# Nanobody substitutions at the interface with NosA

Target, the type III export apparatus protein NosA from Vibrionaceae (possibly one domain of it): MLDQMMKSLAVTLGVEDFIASNNGSYDIEVDQMSLTIRKQSSWLVWETVLPFQFEQHLNYQQEQALKHCMQLSLKTLRNAQSTLTVDHNNQLMVQGKMSMVNAAQEEFYSQLSQHVNLVAQFSDLLEHQSVNHSVNHRVWIP

Starting binder, a 114-residue nanobody (VHH): DVQLQESGGGLVQAGGSLRLSCAASGSIDSLLVMGWWRQAPGKEREFVARILPGIGAKLADSVKGRFTISIDSAENTLALQMNRLKPEDTAVYYCFALIDKQYWGQGTQVTVSS

A model of the two together, with the target as the first chain:
Amino acid sequence: MLDQMMKSLAVTLGVEDFIASNNGSYDIEVDQMSLTIRKQSSWLVWETVLPFQFEQHLNYQQEQALKHCMQLSLKTLRNAQSTLTVDHNNQLMVQGKMSMVNAAQEEFYSQLSQHVNLVAQFSDLLEHQSVNHSVNHRVWIP
Amino acid sequence: DVQLQESGGGLVQAGGSLRLSCAASGSIDSLLVMGWWRQAPGKEREFVARILPGIGAKLADSVKGRFTISIDSAENTLALQMNRLKPEDTAVYYCFALIDKQYWGQGTQVTVSS
């Protein structure tokens, strides 16, 4: 099921087929957005690492960016299957999950879409606060 | 429930330019990707370009440097700027969107004459 959905996604994104690891997980990058999808018991779990490294001392701009991300996370809490968390390398990330039991392709795409939209919004907030950017982007819609 | 409408196709001489537009109507709150595919007579549909809003864009190698994809958030309109057109760019261009499933427009003809 996951393998077929990932094949379809690769075609839609115009990229080469994604290759699963030996354990059946996918660790991919699309336009510099990381995405890890794995099976965990009866769940699909997906994760995206954000460009925010927790350090011993955060400057004012970093603190404001993090504050805005937390505010956004609270606004979306009841509607999203993805939440803001921290990985073991102290990097900010978005993690979500869905049940594989009777999962439909439409639910997979809908949940993935919500995840990617959150990643885009978090990344914008983090990037907007941190640097003058030369742009690896096209015009974006909300 | 989502409808896609292409416009901007036509006849143009080689070396010319065209700008395709795709207007999306309906519920696009959870839009994952929008883009363009094309199909020349007697050939299979081929990928041209797509954009993940807020993340990035990708173009097929055959059109890199000549085509630019963009999206207007105020108008919910996808655009494909096509410059330095070649006869091999002649095709029906289809807008697509992935939300909960794939949605396709009816296509717009682009013809590039020698």
């Amino acid at each position: 099921m996951l393998d077929q959905m990932m094949k379809s996604l690769a075609v839609t994104l115009g990229v080469e087929d994604f290759i699963a690891s030996n354990n059946g997980s996918y660790d991919i990058e699309v336009d510099q957005m990381s995405l890890t999808i794995r099976k965990q018991s009866s769940w699909l779990v997906w994760e995206t690492v954000l460009p925010f490294q927790f350090e011993q001392h955060l400057n004012y701009q970093q603190e404001q960016a993090l504050k805005h991300c937390m505010q956004l996370s609270l606004k979306t809490l009841r509607n999203a299957q993805s939440t803001l968390t921290v990985d073991h390398n102290n990097q900010l990330m978005v993690q979500g999950k869905m049940s594989m039991v009777n999962a439909a392709q439409e639910e997979f795409y809908s949940q993935l879409s919500q995840h990617v939209n959150l990643v885009a919004q978090f990344s914008d907030l983090l990037e907007h606060q941190s640097v003058n950017h030369s742009v690896n982007h096209r015009v974006w819609i909300p | 429930d989502v409808q896609l409408q292409e416009s901007g196709g036509g006849l143009v001489q080689a070396g010319g330019s065209l700008r395709l537009s795709c207007a999306a109507s309906g519920s696009i709150d959870s839009l994952l990707v929008m883009g363009w595919w094309r199909q020349a007579p007697g050939k299979e549909r081929e990928f041209v370009a797509r954009i993940l809003p807020g993340i990035g864009a990708k173009l097929a190698d055959s059109v890199k440097g000549r085509f630019t994809i963009s999206i207007d958030s105020a108008e919910n309109t996808l655009a494909l700027q096509m410059n330095r057109l070649k006869p091999e760019d002649t095709a029906v261009y289809y807008c697509f969107a992935l939300i909960d499933k794939q949605y396709w427009g009816q296509g717009t003809q682009v013809t590039v004459s020698s």

The site combined helical target residues (V11 to L13, E106, Y109, S113, V116 and A120) with strand residues V30 and M33 and loop residues G14, V15 and D31. Numbering is sequential along each chain and follows no antibody scheme. All structures and binding effects described here were computed, and none was measured in a laboratory. Each mutant was built from and compared with the best design up to that point, called the reference.

## I28->D + K58->W + D100->Y

Binder I28 (CDR1) had no stable contact, K58 (CDR2) lay against target G14 and V15, and D100 (CDR3) against target E106. Following these substitutions, the complex showed greatly impaired predicted binding. No reliable pose emerged, and the loss could not be assigned to one position.

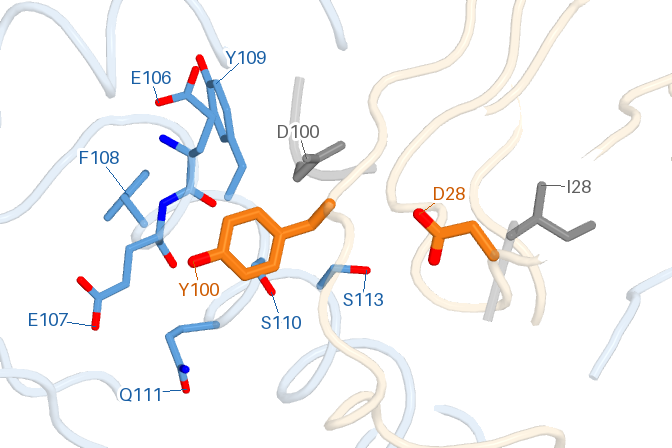
D100->Y and I28->D overlaid on the reference pose with target E106, Y109 and S110, showing old side chains in gray, new ones in orange and target residues in blue. In every panel, a dashed line is a polar contact in that particular model; the description keeps to bonds found in a majority of the models.

## P53->Y + G54->T

Both CDR2 residues only grazed target A120. With this pair, the binder was expected to bind less avidly. The new side chains made marginal contacts, and although binder V33 gained target T12, binder L32 lost its backbone hydrogen bond to target S113. Replacing proline and glycine may have altered the loop's shape.

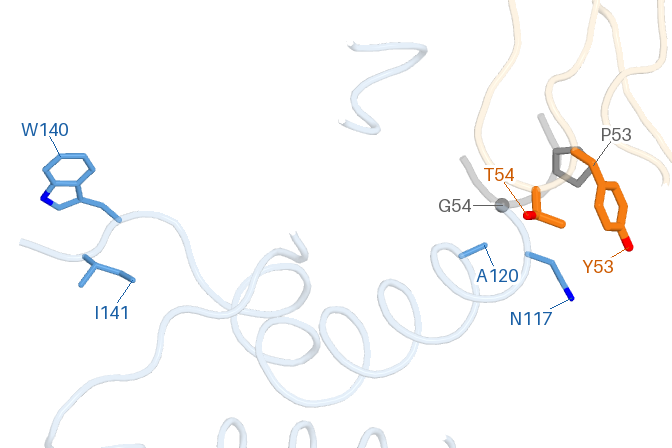
G54->T and P53->Y with target N117, A120 and W140.

## L31->M + V33->I + F96->V

In CDR1, L31 brushed target S113 and N117, and V33 brushed target T12 and L13. F96 (CDR3) rested on target T12. This mutant was predicted to be a much weaker binder than the reference. Although all three positions stayed hydrophobic, no dependable pose was found to explain the loss.

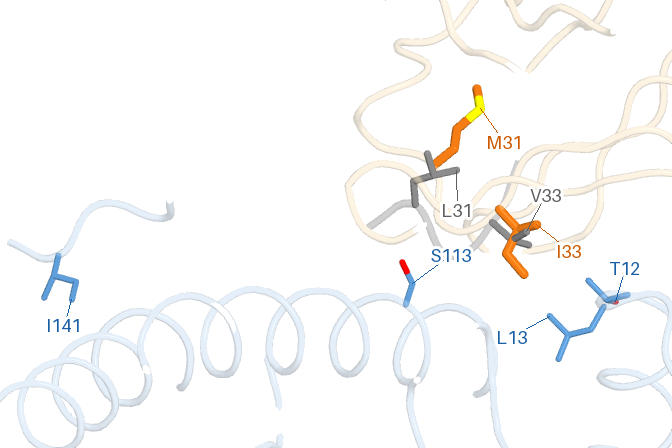
V33->I and L31->M with target T12, L13 and S113.

## D29->G + L98->D

D29 (CDR1) made slight contact with target N117, while L98 (CDR3) sat against target T12 and Y109. The pair was computed to be highly unfavorable for binding. The pose was unresolved, but burying a carboxylate in place of leucine could have been costly, as could glycine's added flexibility.

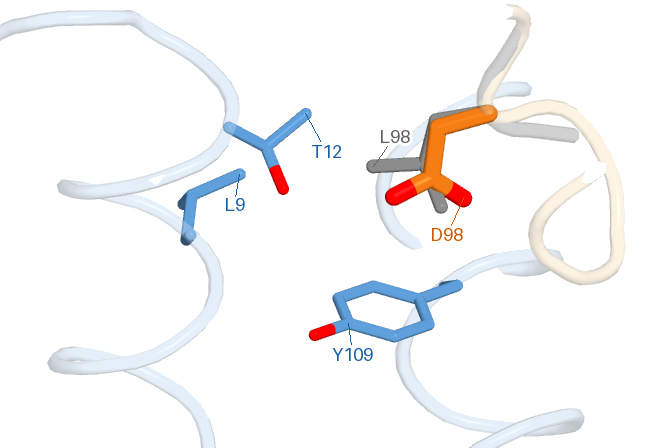
L98->D overlaid on the reference pose with target L9, T12 and Y109.

## D29->A + L59->Y

Binder D29 lay at the edge of target N117, and L59 (CDR2) had no persistent contact. The substitutions reduced predicted affinity. Neither position gained an interaction, and framework F47 lost contact with target L13, suggesting an indirect effect.

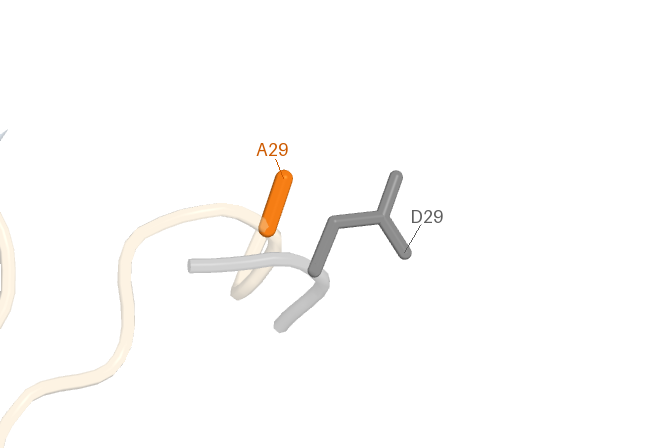
D29->A, with no target residue close enough to be drawn.

## I55->F + A57->T + I99->Y

In CDR2, I55 contacted target M33, V116 and A120, and the A57 backbone hydrogen-bonded to target D31. I99 (CDR3) skimmed target Y109 and S110. Following these substitutions, the complex showed improved predicted binding, and the mutant became the reference.

Binder F55 kept the isoleucine's partners and added target Q32 and V119, so the ring probably covered this largely hydrophobic patch more fully. Binder Y99 settled against target S113 with a backbone hydrogen bond, while binder S30 and L32 lost their bonds to that serine. Binder T57 only grazed target D31. The individual contributions were not separated.

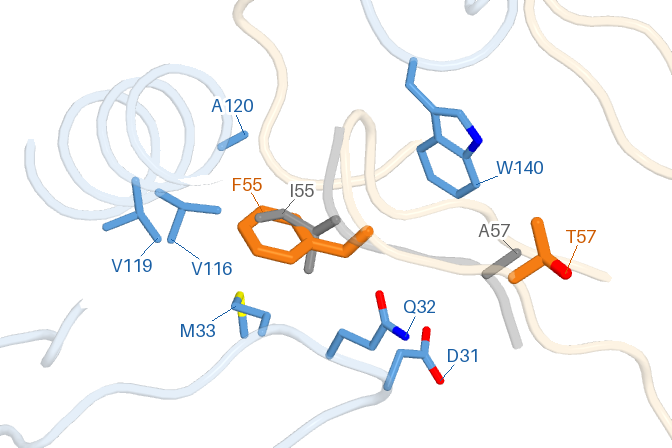
I55->F and A57->T with target D31, Q32, M33, V116 and V119.

## F96->H + D100->F

Binder F96 now barely reached target T12, and D100 lay against target S110 and the like-charged E106. With this pair, the binder was expected to bind far less avidly. No credible pose remained. Any relief of charge repulsion was apparently outweighed by the aromatic bulk at 100 or the more polar ring at 96.

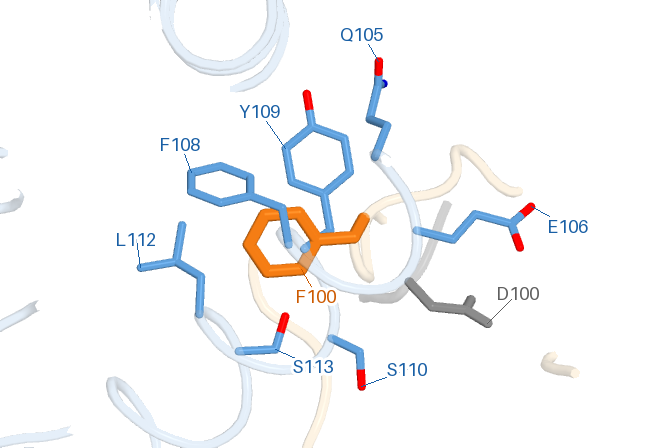
D100->F overlaid on the reference pose with target E106, Y109 and S110.

## D29->Q + F96->L

The binder's D29 backbone hydrogen-bonded to target N117, and F96 had only its light contact with target T12. This mutant was predicted to be the stronger binder and replaced the reference. Both contacts persisted, while binder W37, F47 and L52 gained packing against target V11, G14 and L13, respectively. The smaller leucine or the removal of a charge may have let this face sit closer.

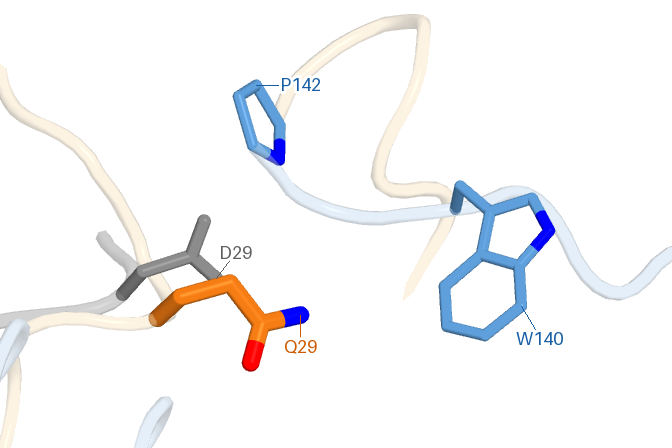
D29->Q with target W140 and P142.

## K58->R + K101->R

Binder K58 lay along target G14 and V15, and K101 (CDR3) against target E106. The pair was computed to be about neutral for binding and was not retained. Binder R58 hydrogen-bonded to the target G14 backbone, and R101 formed a salt bridge with target E106. Such polar interactions may have barely repaid the cost of displacing water.

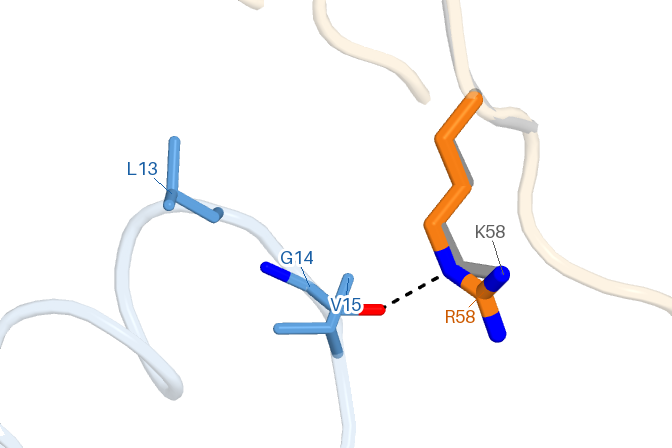
K58->R with target L13, G14 and V15.

## L52->A + D100->E

L52 (CDR2) contacted target L13, V30 and M33, and binder D100 adjoined target E106 and S110. The substitutions sharply reduced predicted affinity. Binder A52 made only glancing contacts, and E100 still met target E106. The pose shifted, and binder R50 lost its salt bridge to target D31. Alanine was probably too small for the hydrophobic patch, although the longer acid may have contributed.

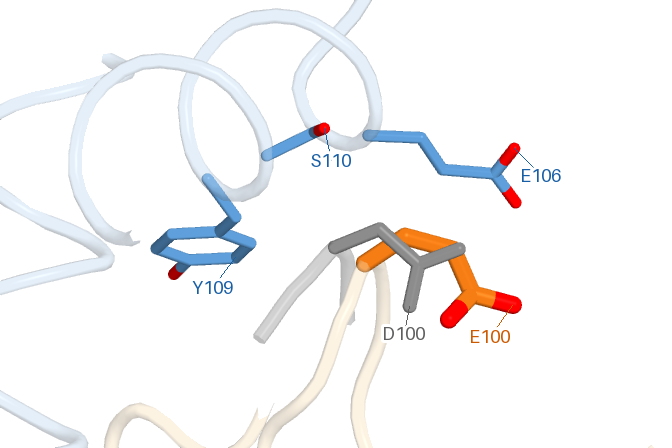
D100->E with target E106, Y109 and S110.

## L52->W + D100->Y

Binder L52 again started among target L13, V30 and M33, and D100 beside target E106 and S110. Following these substitutions, the complex showed severely impaired predicted binding and had no reliable pose. Together with the alanine mutant, this suggested a leucine-sized space at 52, although position 100 changed in both.

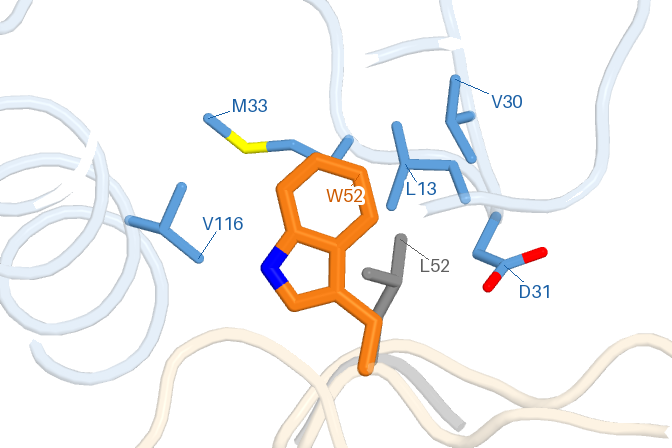
L52->W with target L13, V30, M33 and V116.

## V33->Y + Y99->H

Binder V33 contacted target L13, while Y99 covered target S110 and S113 and made a backbone hydrogen bond to the latter. With this pair, the binder was expected to bind much less avidly. The pose could not be established. Tyrosine may have crowded position 33, and histidine may have covered less of the target helix.

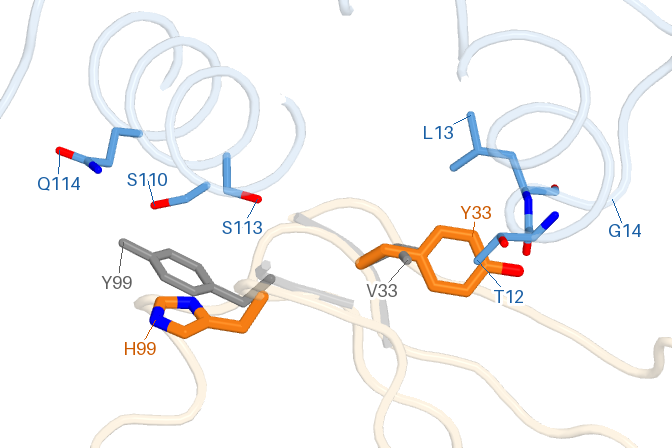
Y99->H and V33->Y overlaid on the reference pose with target L13, S110 and S113.

## Q29->D + K58->R + K101->R

The binder's Q29 backbone bonded to target N117, K58 contacted target G14 and V15, and K101 contacted target E106. This mutant was predicted to be weaker than the reference. Binder D29 kept the backbone bond and R58 bonded to target G14, but R101 formed no salt bridge. Because the two arginines alone had been about neutral, the loss pointed to Q29->D, although its local contacts did not explain why.

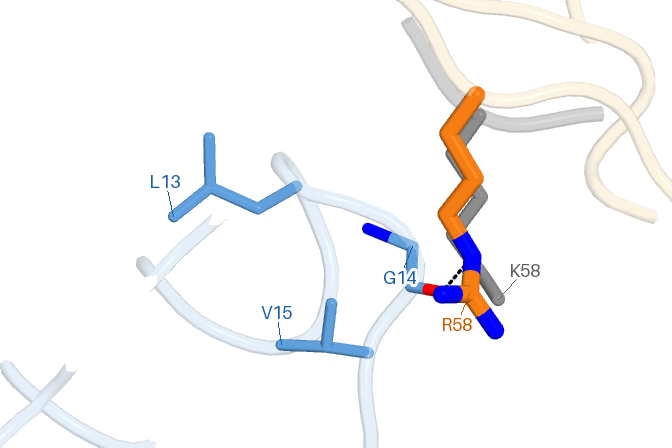
K58->R with target L13, G14 and V15.

## P53->I + K58->R

Binder P53 only brushed target A120, and K58 rested on target G14 and V15. The pair was computed to be favorable for binding and was carried forward as the reference.

Binder I53 packed against target W140, a suitable partner for an aliphatic side chain. Binder R58 kept both lysine contacts and hydrogen-bonded to the target G14 backbone. Binder Y99 gained a hydrogen bond to target Q114, whereas binder V33 and L52 lost target L13, and T57 lost a backbone bond to target D31. The earlier neutral arginine pair suggested that I53 mattered more, but it was never tested alone.

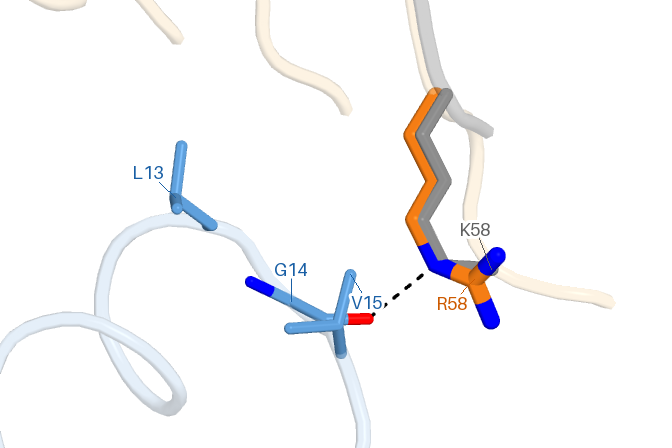
K58->R with target L13, G14 and V15.

## Q29->D + K101->R

Binder Q29 now lay against target P142, and K101 against target E106. The substitutions reduced predicted affinity. Binder D29 made a backbone bond to target N117 in place of the proline contact, and R101 scarcely reached target E106. Binder S30 regained its bond to target S113, but Y99 lost its hold on target S110 and S113. The result again suggested that glutamine suited position 29 better than aspartate.

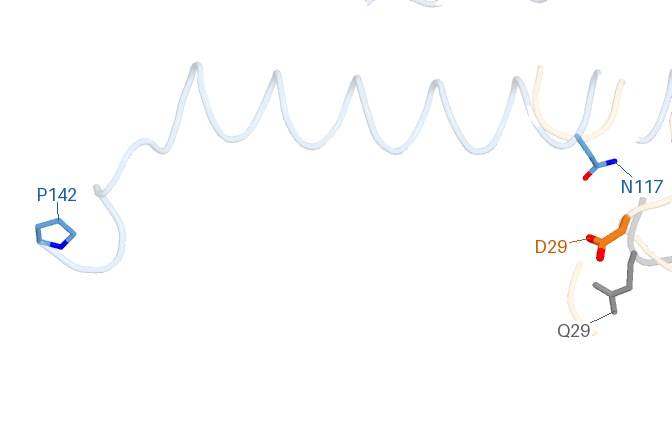
Q29->D with target N117 and P142.

## L32->I + I51->Y

L32 (CDR1) spanned target L112, S113 and V116, while I51 (CDR2) had no lasting contact. Following these substitutions, the complex showed greatly impaired predicted binding. Binder I32 retained only target S113, Y51 made no stable contact, and Y99 lost target S110 and Q114. Isoleucine's branching near the backbone may have fitted the helix poorly, or tyrosine may have disturbed the nanobody's own packing.

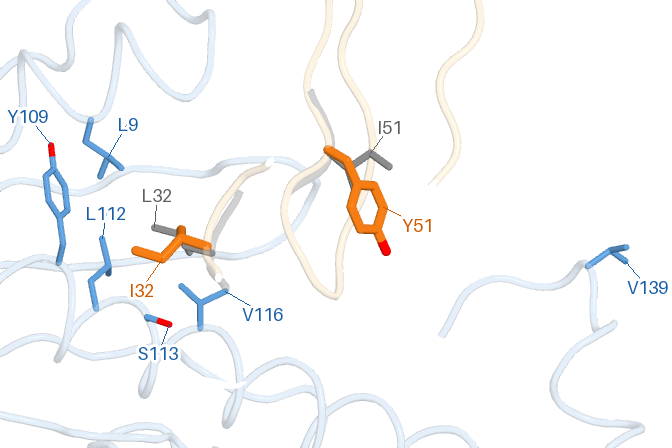
L32->I and I51->Y with target L112, S113 and V116.

## L96->E + Q102->R

In CDR3, L96 grazed target T12 and Q102 hydrogen-bonded to it. With this pair, the binder was expected to bind far less avidly. No trustworthy pose was obtained, but two new charges around an uncharged threonine were plausibly hard to accommodate.

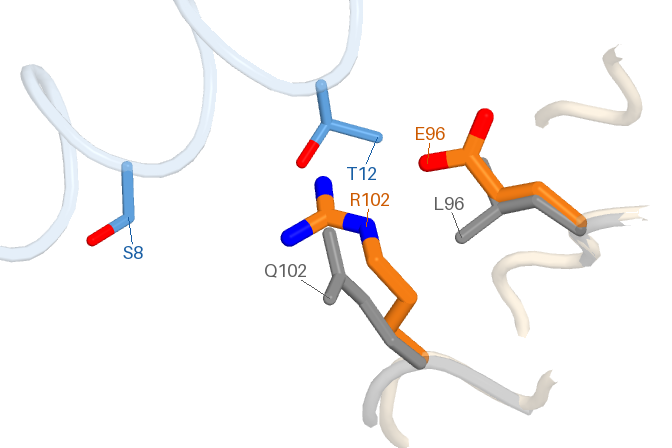
Q102->R and L96->E overlaid on the reference pose with target S8 and T12.

## Final design

The best design carried D29->Q + P53->I + I55->F + A57->T + K58->R + F96->L + I99->Y. It was predicted to bind far better than the starting nanobody, with a confidently modelled interface.

Final sequence: DVQLQESGGGLVQAGGSLRLSCAASGSIQSLLVMGWWRQAPGKEREFVARILIGFGTRLADSVKGRFTISIDSAENTLALQMNRLKPEDTAVYYCLALYDKQYWGQGTQVTVSS

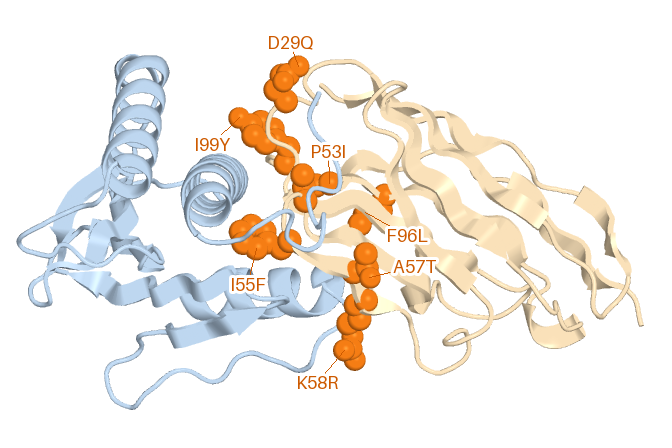
The whole final complex, with the target in pale blue, the binder in pale orange and side chains that differ from the start as orange spheres.

## What the predictions favored at this site

The predictions favored closely fitted hydrophobic side chains. These were binder F55 over target M33, V116, V119 and A120, binder L52 against target V30 and M33, and binder L32 along target L112, S113 and V116. Binder I53 joined I28, L31, M34, I71 and N76 around target W140. Near target T12, the favored design had uncharged residues: leucine at 96 and 98, and glutamine at 102.

Polar contacts bordered these patches. Binder R50 paired with target D31 and the L13 backbone, R58 bonded to the target G14 backbone, and Y99 engaged target S110, S113 and Q114. Glutamine was preferred to aspartate at binder position 29, while arginine at 101 showed no advantage.

The predictions argued against new charges near target T12, much smaller or larger residues at binder position 52, and tyrosine at 33. Every mutant replacing binder D100 also fared much worse, despite that residue's like-charged neighbor, target E106. These substitutions were always accompanied by others, so the cautions remain inferences about individual positions.